User: How can a small protein grip a site that combines exposed strand backbone, hydrophobic patches, charged side chains and a polar loop? The target is Immunity protein 74 from Pelosinus, possibly one domain of it, and the binder is an 83-residue minibinder.

Target sequence: MEVIATTSNLRVEIAGRAANIQGEMLIDGFLAYTDTMKYWEPPYESIQIEERIKAELIRCLIKETKNSNFKIRFN

Starting binder: SEEIRIFVFESGVVWVLVRQRGPDGESSAPVEGKQLTSDVEGFVEEVLEELRPFLSERSLERVRRALRQAIAMWQAEMAAAAQ

Predicted starting complex, target first:
């Protein structure tokens, strides 16, 4: 899994697909907007992110970063 | 299994963390608080040289790709904000 956070975007790549999630960089992490997780990036942009996969990504990102200096949270 | 995290702050300060989980447990290799310069290719190679003692060549190539992606994302955000 690859995670990239910039000023207003969080990019997550898993299993050969990537999602861009809008949000905001904070001093101690990133606050991602859950309702912006809709479609995969090209070449899979016509495929909606399945709700089961969306929930799993959110769970993994929260779990993997909750004990770090840079936490990912969802709103 | 291998997890790559890259954070690019608005200032251009970059953090790279690689977390590896293997049969013998978990290890991590951080590059923290490195300032992005106008020589993007040079910056990327400097980050990779700091990571080289800890990573395989395959993992270094994955980090190179991810780091270039992160810088491109940051540059696009900076260009949009300048409009």
């Amino acid at each position: 899994m690859e995670v990239i956070a910039t000023t207003s975007n969080l990019r997550v790549e898993i299993a050969g697909r990537a999602a861009n999630i809008q949000g905001e960089m904070l001093i101690d992490g990133f606050l991602a907007y859950t309702d912006t997780m809709k479609y995969w990036e090209p070449p899979y942009e016509s495929i909606q992110i399945e709700e089961r996969i969306k929930a799993e990504l959110i769970r993994c990102l929260i779990k993997e970063t909750k004990n770090s200096n840079f936490k990912i949270r969802f709103n | 299994s291998e997890e790559i995290r890259i954070f690019v702050f608005e200032s251009g300060v970059v953090w790279v963390l690689v977390r590896q989980r293997g049969p013998d447990g978990e290890s991590s290799a951080p590059v923290e608080g490195k300032q992005l310069t106008s020589d993007v290719e040079g910056f990327v190679e400097e980050v990779l040289e700091e990571l080289r003692p800890f990573l395989s060549e395959r993992s270094l190539e994955r980090v190179r790709r991810a780091l270039r992606q992160a810088i491109a994302m940051w540059q696009a955000e900076m260009a949009a904000a300048a409009q």

Expert: It has to cover nonpolar surface while compensating any polar groups it takes away from water. The structures here are modelled, so read every effect on binding as a prediction, not a measurement. Each mutant is ranked against the parent sequence, meaning the best design so far.

User: True or false: changing binder Val8 to Gln and Ala70 to Trp would cost some binding.

Expert: True, the predicted loss is large. In the binder's first strand, Val8 makes a backbone hydrogen bond with target Ala5, while Ala70 in its second helix rests against target Ile4. The mutant has no reliable placement. Tryptophan may be too bulky there, but either replacement could be responsible.

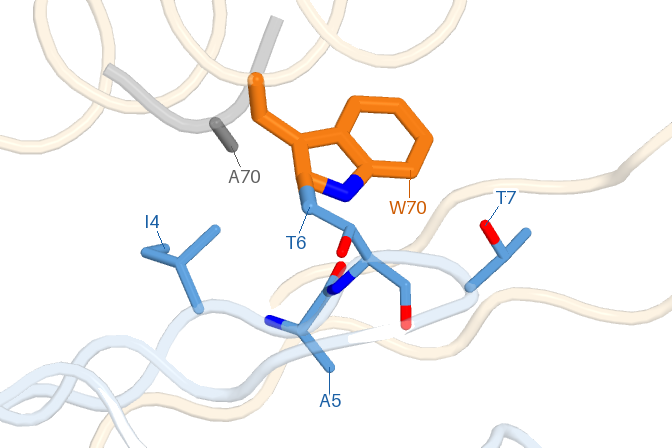
Binder Ala70 to Trp, with the old side chain gray, the new one orange, and target Ile4, Ala5, Thr6 and Thr7 blue. In every panel, a dashed line is a polar contact in that particular model; the discussion ignores those that don't recur across predictions.

User: Binder Arg21 to Lys with Arg62 to Glu: keep or toss?

Expert: Toss; modelled binding is far worse. Arg21, in the second strand, forms a salt bridge with target Glu64, and Arg62, in the second helix, forms one with target Glu2. The mutant's position is uncertain. Lysine keeps its positive charge, whereas glutamate would face another acid, so repulsion is a plausible cause.

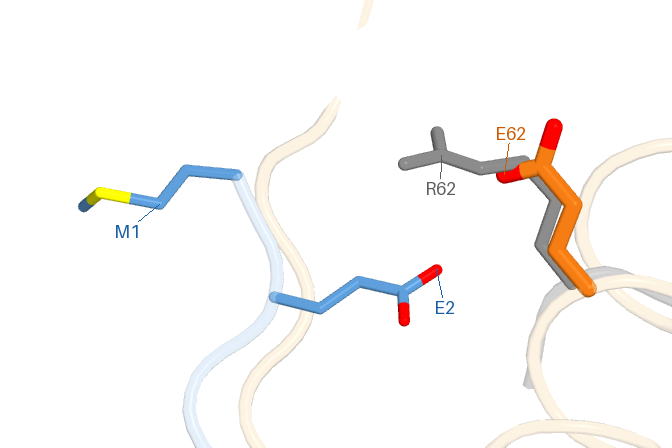
Binder Arg62 to Glu, overlaid on the parent's pose near target Met1 and Glu2.

User: Does changing binder Arg21 to Glu and Glu77 to Leu sacrifice binding strength?

Expert: Yes, a great deal, by prediction. Glu77, in the second helix, hydrogen-bonds to the target loop from Thr6 to Asn9, which leucine's side chain cannot do. Glu21 could also repel target Glu64. No dependable complex emerges, and the two effects cannot be separated.

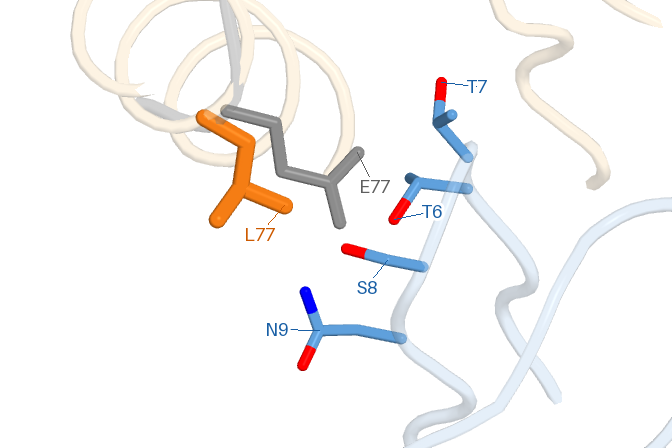
Binder Glu77 to Leu, overlaid on the parent's pose beside target Thr6 through Asn9.

User: Would the binder with Phe7 to Asn bind better or worse than the parent sequence?

Expert: Far worse, as computed. Phe7 extends from the first strand onto target Ala5 and Phe70. The mutant cannot be placed with confidence, probably because small, polar asparagine is a poor cover for that hydrophobic patch.

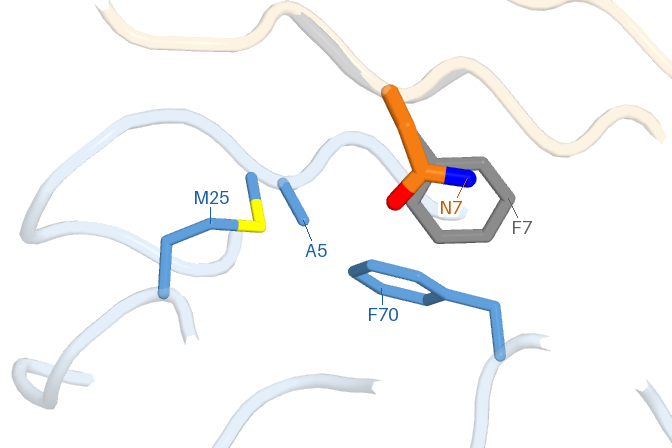
Binder Phe7 to Asn, overlaid on the parent's pose near target Ala5, Met25 and Phe70.

User: Rate binder Arg5 to Tyr together with Phe7 to Glu.

Expert: Very harmful to predicted binding. First-strand Arg5 donates a hydrogen bond to the backbone of target Glu64, and what tyrosine would do is unresolved because the mutant has no clear binding mode. Swapping the Phe7 ring for a charge could be enough to explain the loss.

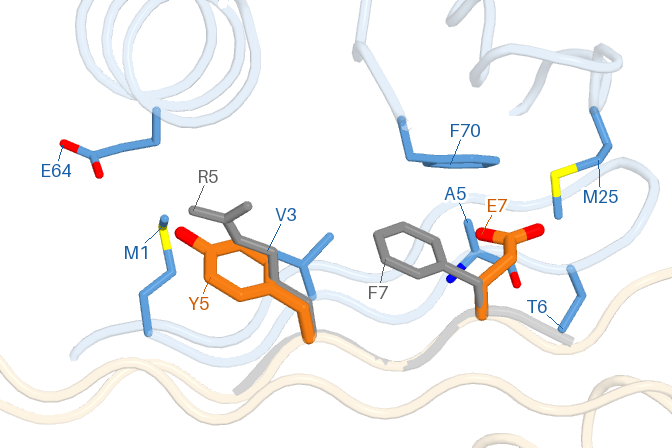
Binder Arg5 to Tyr and Phe7 to Glu, overlaid on the parent's pose near target Val3, Ala5, Glu64 and Phe70.

User: Is binding gained or reduced with binder Ile4 to Lys and Phe9 to Lys?

Expert: Reduced, in the prediction. Both sit in the first strand, where Ile4 pairs its backbone with target Met1 and Val3, and Phe9 lies against target Met25 and Phe70. The new contacts are uncertain. Losing a beta-branched residue may loosen the strand, though neither replacement is tested alone.

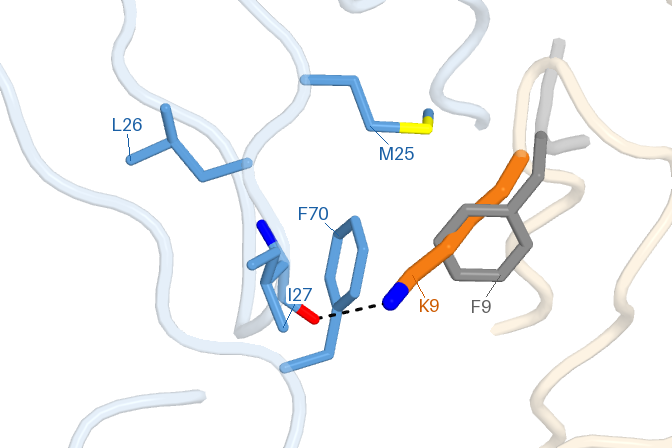
Binder Phe9 to Lys near target Met25, Leu26, Ile27 and Phe70.

User: True or false: binder Glu3 to Tyr with Met73 to Phe would cost binding.

Expert: True, a large loss is expected. First-strand Glu3 sits near the like charge of target Glu64, and helical Met73 fits among target Ile4, Thr6 and Arg11. The mutant finds no convincing position. A rigid ring may fit less well than flexible methionine, but the tyrosine could also contribute.

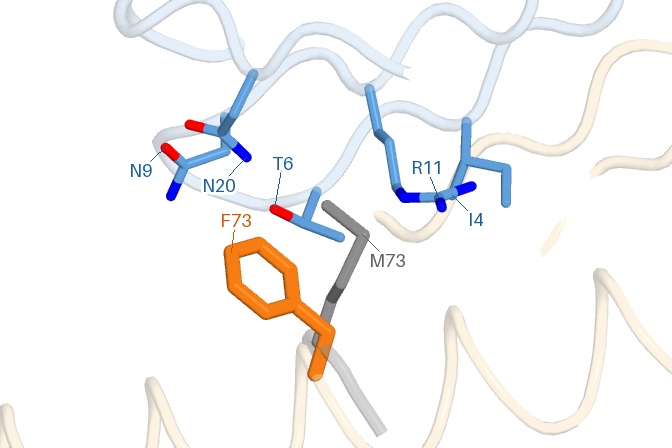
Binder Met73 to Phe among target Ile4, Thr6, Asn9, Arg11 and Asn20.

User: Binder Ile6 to Leu: keep or toss?

Expert: Toss; computed binding worsens. Ile6, midway along the first strand, makes backbone hydrogen bonds with target Val3 and Ala5. The mutant's placement is unreliable. Leucine is the same size but lacks beta branching, so it may support the extended strand less well.

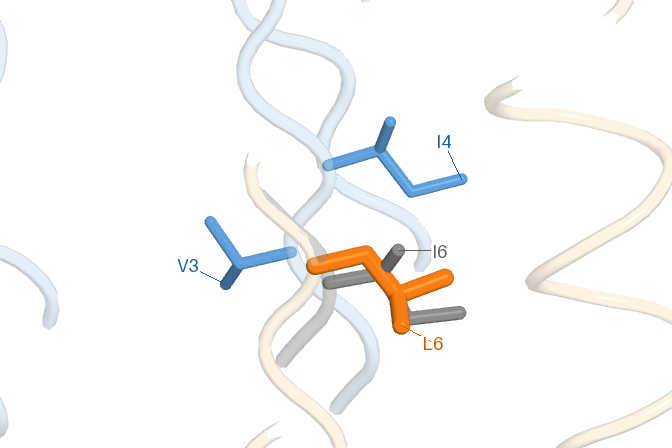
Binder Ile6 to Leu beside target Val3 and Ile4.

User: Does binder Ile6 to Leu combined with Arg65 to Asn sacrifice strength?

Expert: Yes, predicted strength falls steeply. Arg65, in the second helix, forms salt bridges with target Glu2 and Glu13, which short, neutral asparagine cannot replace. The complex is again poorly defined, but the larger drop than with Leu6 alone suggests that the arginine contributes.

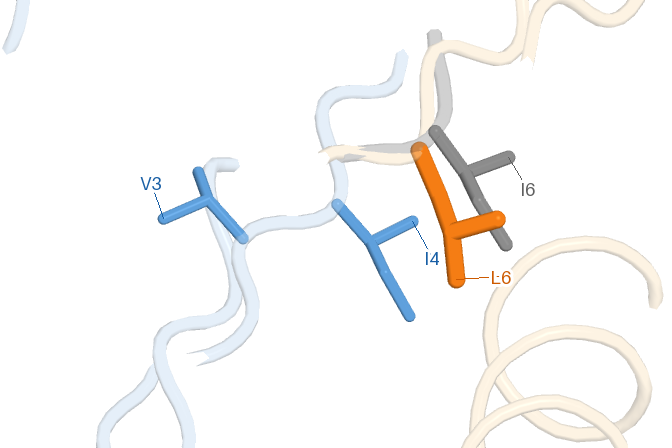
Binder Ile6 to Leu, shown with target Val3 and Ile4.

User: Would the binder with Phe9 to Lys and Gln69 to Thr bind better or worse?

Expert: Far better, by prediction, and this mutant becomes the parent sequence. Lys9 trades the ring's contacts with target Met25 and Phe70 for a hydrogen bond to the backbone of target Ile27. Helical Thr69 touches target Ile4 and Arg11, as glutamine does. The new bond or the more compact threonine could explain the gain. Lys9 is at least compatible with a good interface, which casts suspicion on Lys4 in the earlier pair.

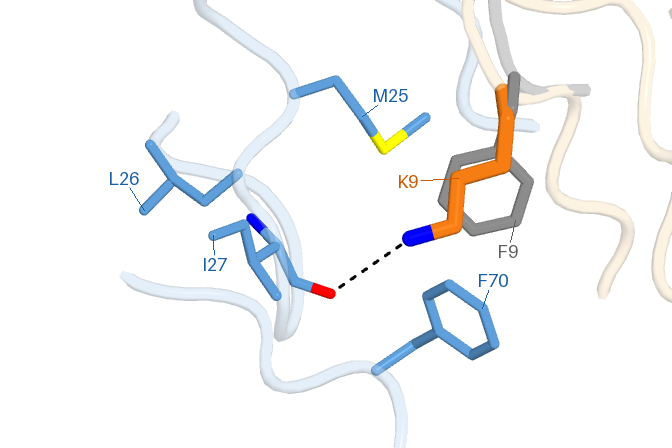
Binder Phe9 to Lys, shown with target Met25, Leu26, Ile27 and Phe70.

User: Rate binder Ile4 to Gln with Glu77 to Gln.

Expert: Most likely very harmful, given the modelled binding. No trustworthy arrangement remains. Gln4 may weaken strand pairing with target Met1 and Val3. Gln77 can still hydrogen-bond, but lacks the charged carboxylate that probably suits the donors in the target loop.

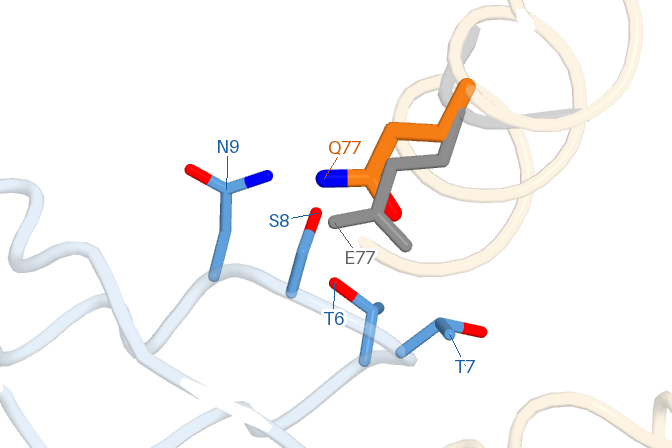
Binder Glu77 to Gln, overlaid on the parent's pose beside target Thr6 through Asn9.

User: Is binding gained or reduced with binder Arg5 to Phe?

Expert: Gained, by a large predicted margin, so Phe5 joins the parent sequence. Arginine's hydrogen bond and salt bridge with target Glu64 give way to a ring lying against target Met1, Val3 and Thr65. Meanwhile binder Arg19 picks up a hydrogen bond to that glutamate's backbone, and binder Glu3 settles against target Met1 and Glu64. This single replacement probably helps by burying nonpolar surface while a neighbor takes over the polar role.

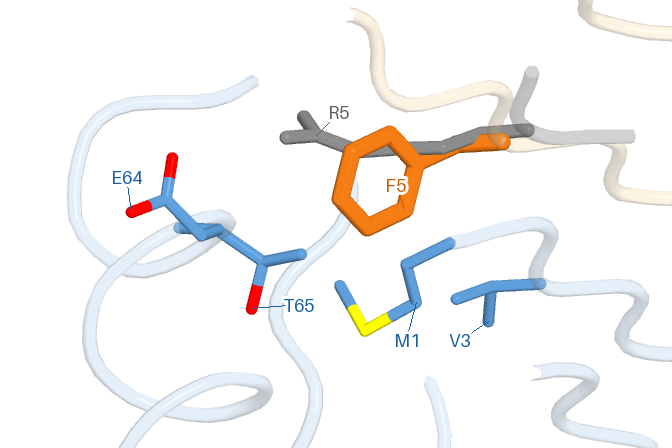
Binder Arg5 to Phe among target Met1, Val3, Glu64 and Thr65.

User: True or false: binder Ile6 to Leu with Glu77 to Thr would cost binding.

Expert: True, computed binding drops sharply. Leu6 keeps the backbone pairing and touches target Ile4. Thr77 still meets target Thr7 but makes none of glutamate's hydrogen bonds to the loop. Binder Arg65 also loses target Glu13, and binder Thr69 loses target Arg11. The missing loop bonds are a likely cause, although Leu6 is unfavorable alone in the starting binder.

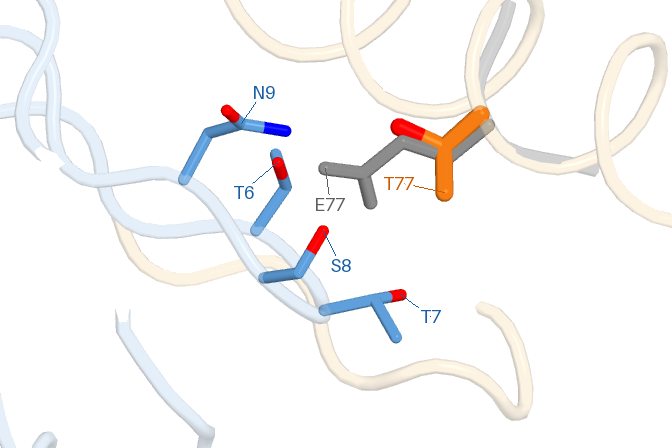
Binder Glu77 to Thr beside target Thr6, Thr7, Ser8 and Asn9.

User: Binder Trp15 to Asn with Ala66 to Thr: keep or toss?

Expert: Keep; predicted binding improves, and both enter the parent sequence. Second-strand Trp15 leans on target Phe70, whereas Asn15 has no lasting contact. In the second helix, Ala66 only grazes target Glu2 and Ile4, while Thr66 sits against both. Filling that gap may outweigh the lost ring contact, but neither replacement can take sole credit.

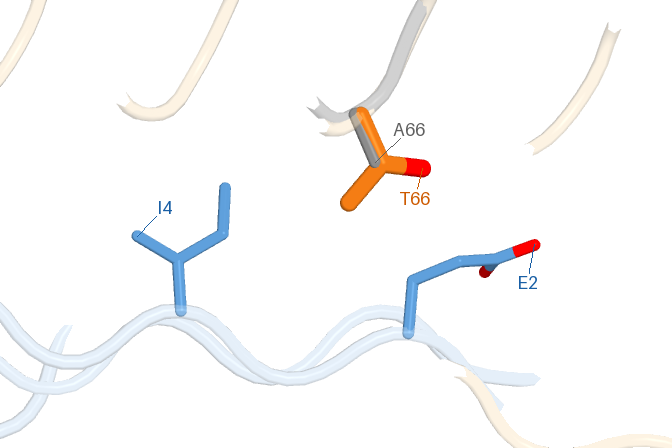
Binder Ala66 to Thr beside target Glu2 and Ile4.

User: Does binder Thr69 to Ser sacrifice strength?

Expert: No, modelled strength is about the same, and the parent sequence keeps Thr69. Threonine contacts target Ile4 and Arg11, while serine only brushes the isoleucine. Binder Arg65 loses its bridge to target Glu13, and binder Glu77 its bond to the backbone of target Ser8. Binder Phe5 and Phe7 gain contact with target Ile72, which may compensate.

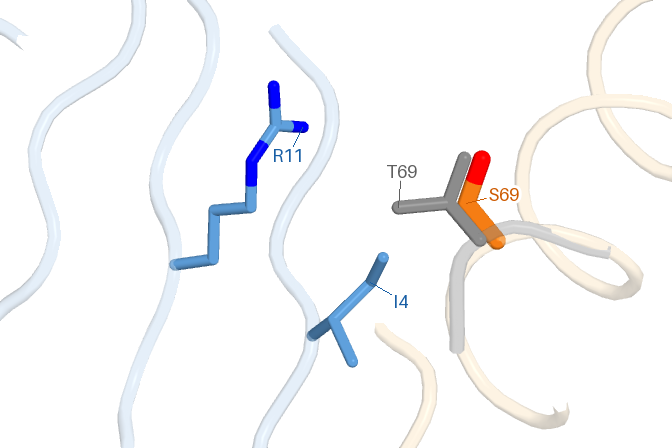
Binder Thr69 to Ser beside target Ile4 and Arg11.

User: Would the binder with Thr69 to Ser and Glu77 to Val bind better or worse?

Expert: Far worse than the parent sequence, as predicted. Ser69 again just reaches target Ile4, and Val77 skims target Thr7 and Asn9 without hydrogen bonding. Since Ser69 alone is neutral, the loss points to Val77, most plausibly because the loop loses its polar partner.

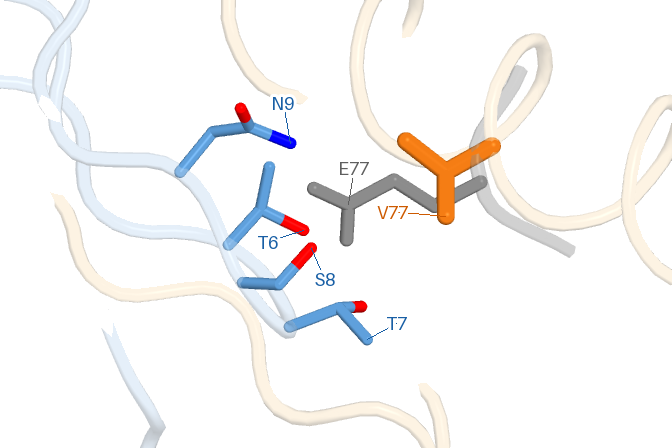
Binder Glu77 to Val beside target Thr6, Thr7, Ser8 and Asn9.

User: Rate binder Glu2 to Leu with Arg62 to Asn.

Expert: Neutral for expected binding, so the parent sequence stands. Binder Glu2, early in the first strand, hardly meets target Met1, whereas Leu2 makes a backbone hydrogen bond with it. Asn62 gives up the salt bridge to target Glu2, and binder Glu3 loses contact with target Met1. Longer strand pairing may offset these losses, or the bridge may matter little.

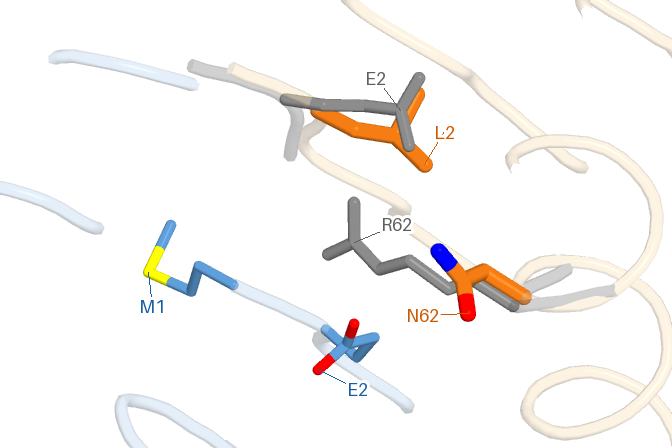
Binder Glu2 to Leu and Arg62 to Asn near target Met1 and Glu2.

User: Is binding gained or reduced with binder Glu2 to Arg and Phe7 to Arg?

Expert: Greatly reduced, in the prediction. The mutant has no well-defined position. Binder Glu2 has little contact to lose, so the likelier cause is putting a charge where Phe7 covers target Ala5 and Phe70. That fits the other polar replacements at position 7.

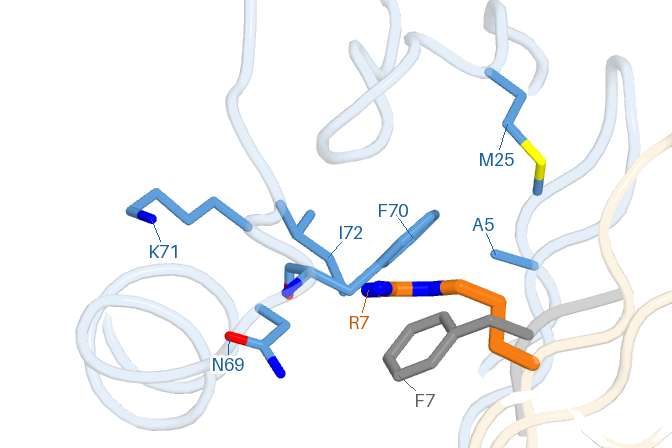
Binder Phe7 to Arg, overlaid on the parent's pose near target Ala5, Met25, Phe70 and Ile72.

User: Which design ranks highest overall?

Expert: The binder carrying Arg5 to Phe, Phe9 to Lys, Trp15 to Asn, Ala66 to Thr and Gln69 to Thr. Its predicted binding is far better than the start's, and its interface is modelled with confidence.

Its sequence: SEEIFIFVKESGVVNVLVRQRGPDGESSAPVEGKQLTSDVEGFVEEVLEELRPFLSERSLERVRRTLRTAIAMWQAEMAAAAQ

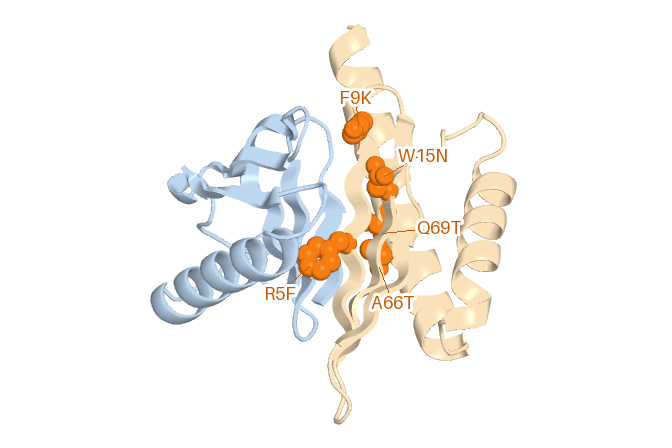
The whole final complex, with the target pale blue, the binder pale orange and side chains that differ from the start as orange spheres.

User: What does this target want from a binder?

Expert: The predictions favor a strand whose backbone pairs with target Met1, Val3 and Ala5, here through the binder's beta-branched Ile4, Ile6 and Val8. Between those residues they favor aromatic rings: binder Phe5 against target Val3 and Thr65, and binder Phe7 against target Ala5 and Phe70.

On the helix, they favor glutamate at binder position 77 to hydrogen-bond with the target loop. Compact binder residues at 66, 69 and 70, along with flexible Met73, cover target Ile4. Binder Arg19 and Arg21 meet target Glu64, and binder Arg62 and Arg65 meet target Glu2, although Arg62 can go when Leu2 comes with it. Binder Lys9, which ends up against target Met25, is supported only as part of a pair, as are Asn15, Thr66 and Thr69.

The predictions argue most clearly against polar or charged residues at binder position 7, leucine at 6 and loss of the carboxylate at 77. On weaker evidence from paired replacements, they also disfavor polar residues at 4 and 8, bulky rings at 70 and 73, and acids facing the target's glutamates.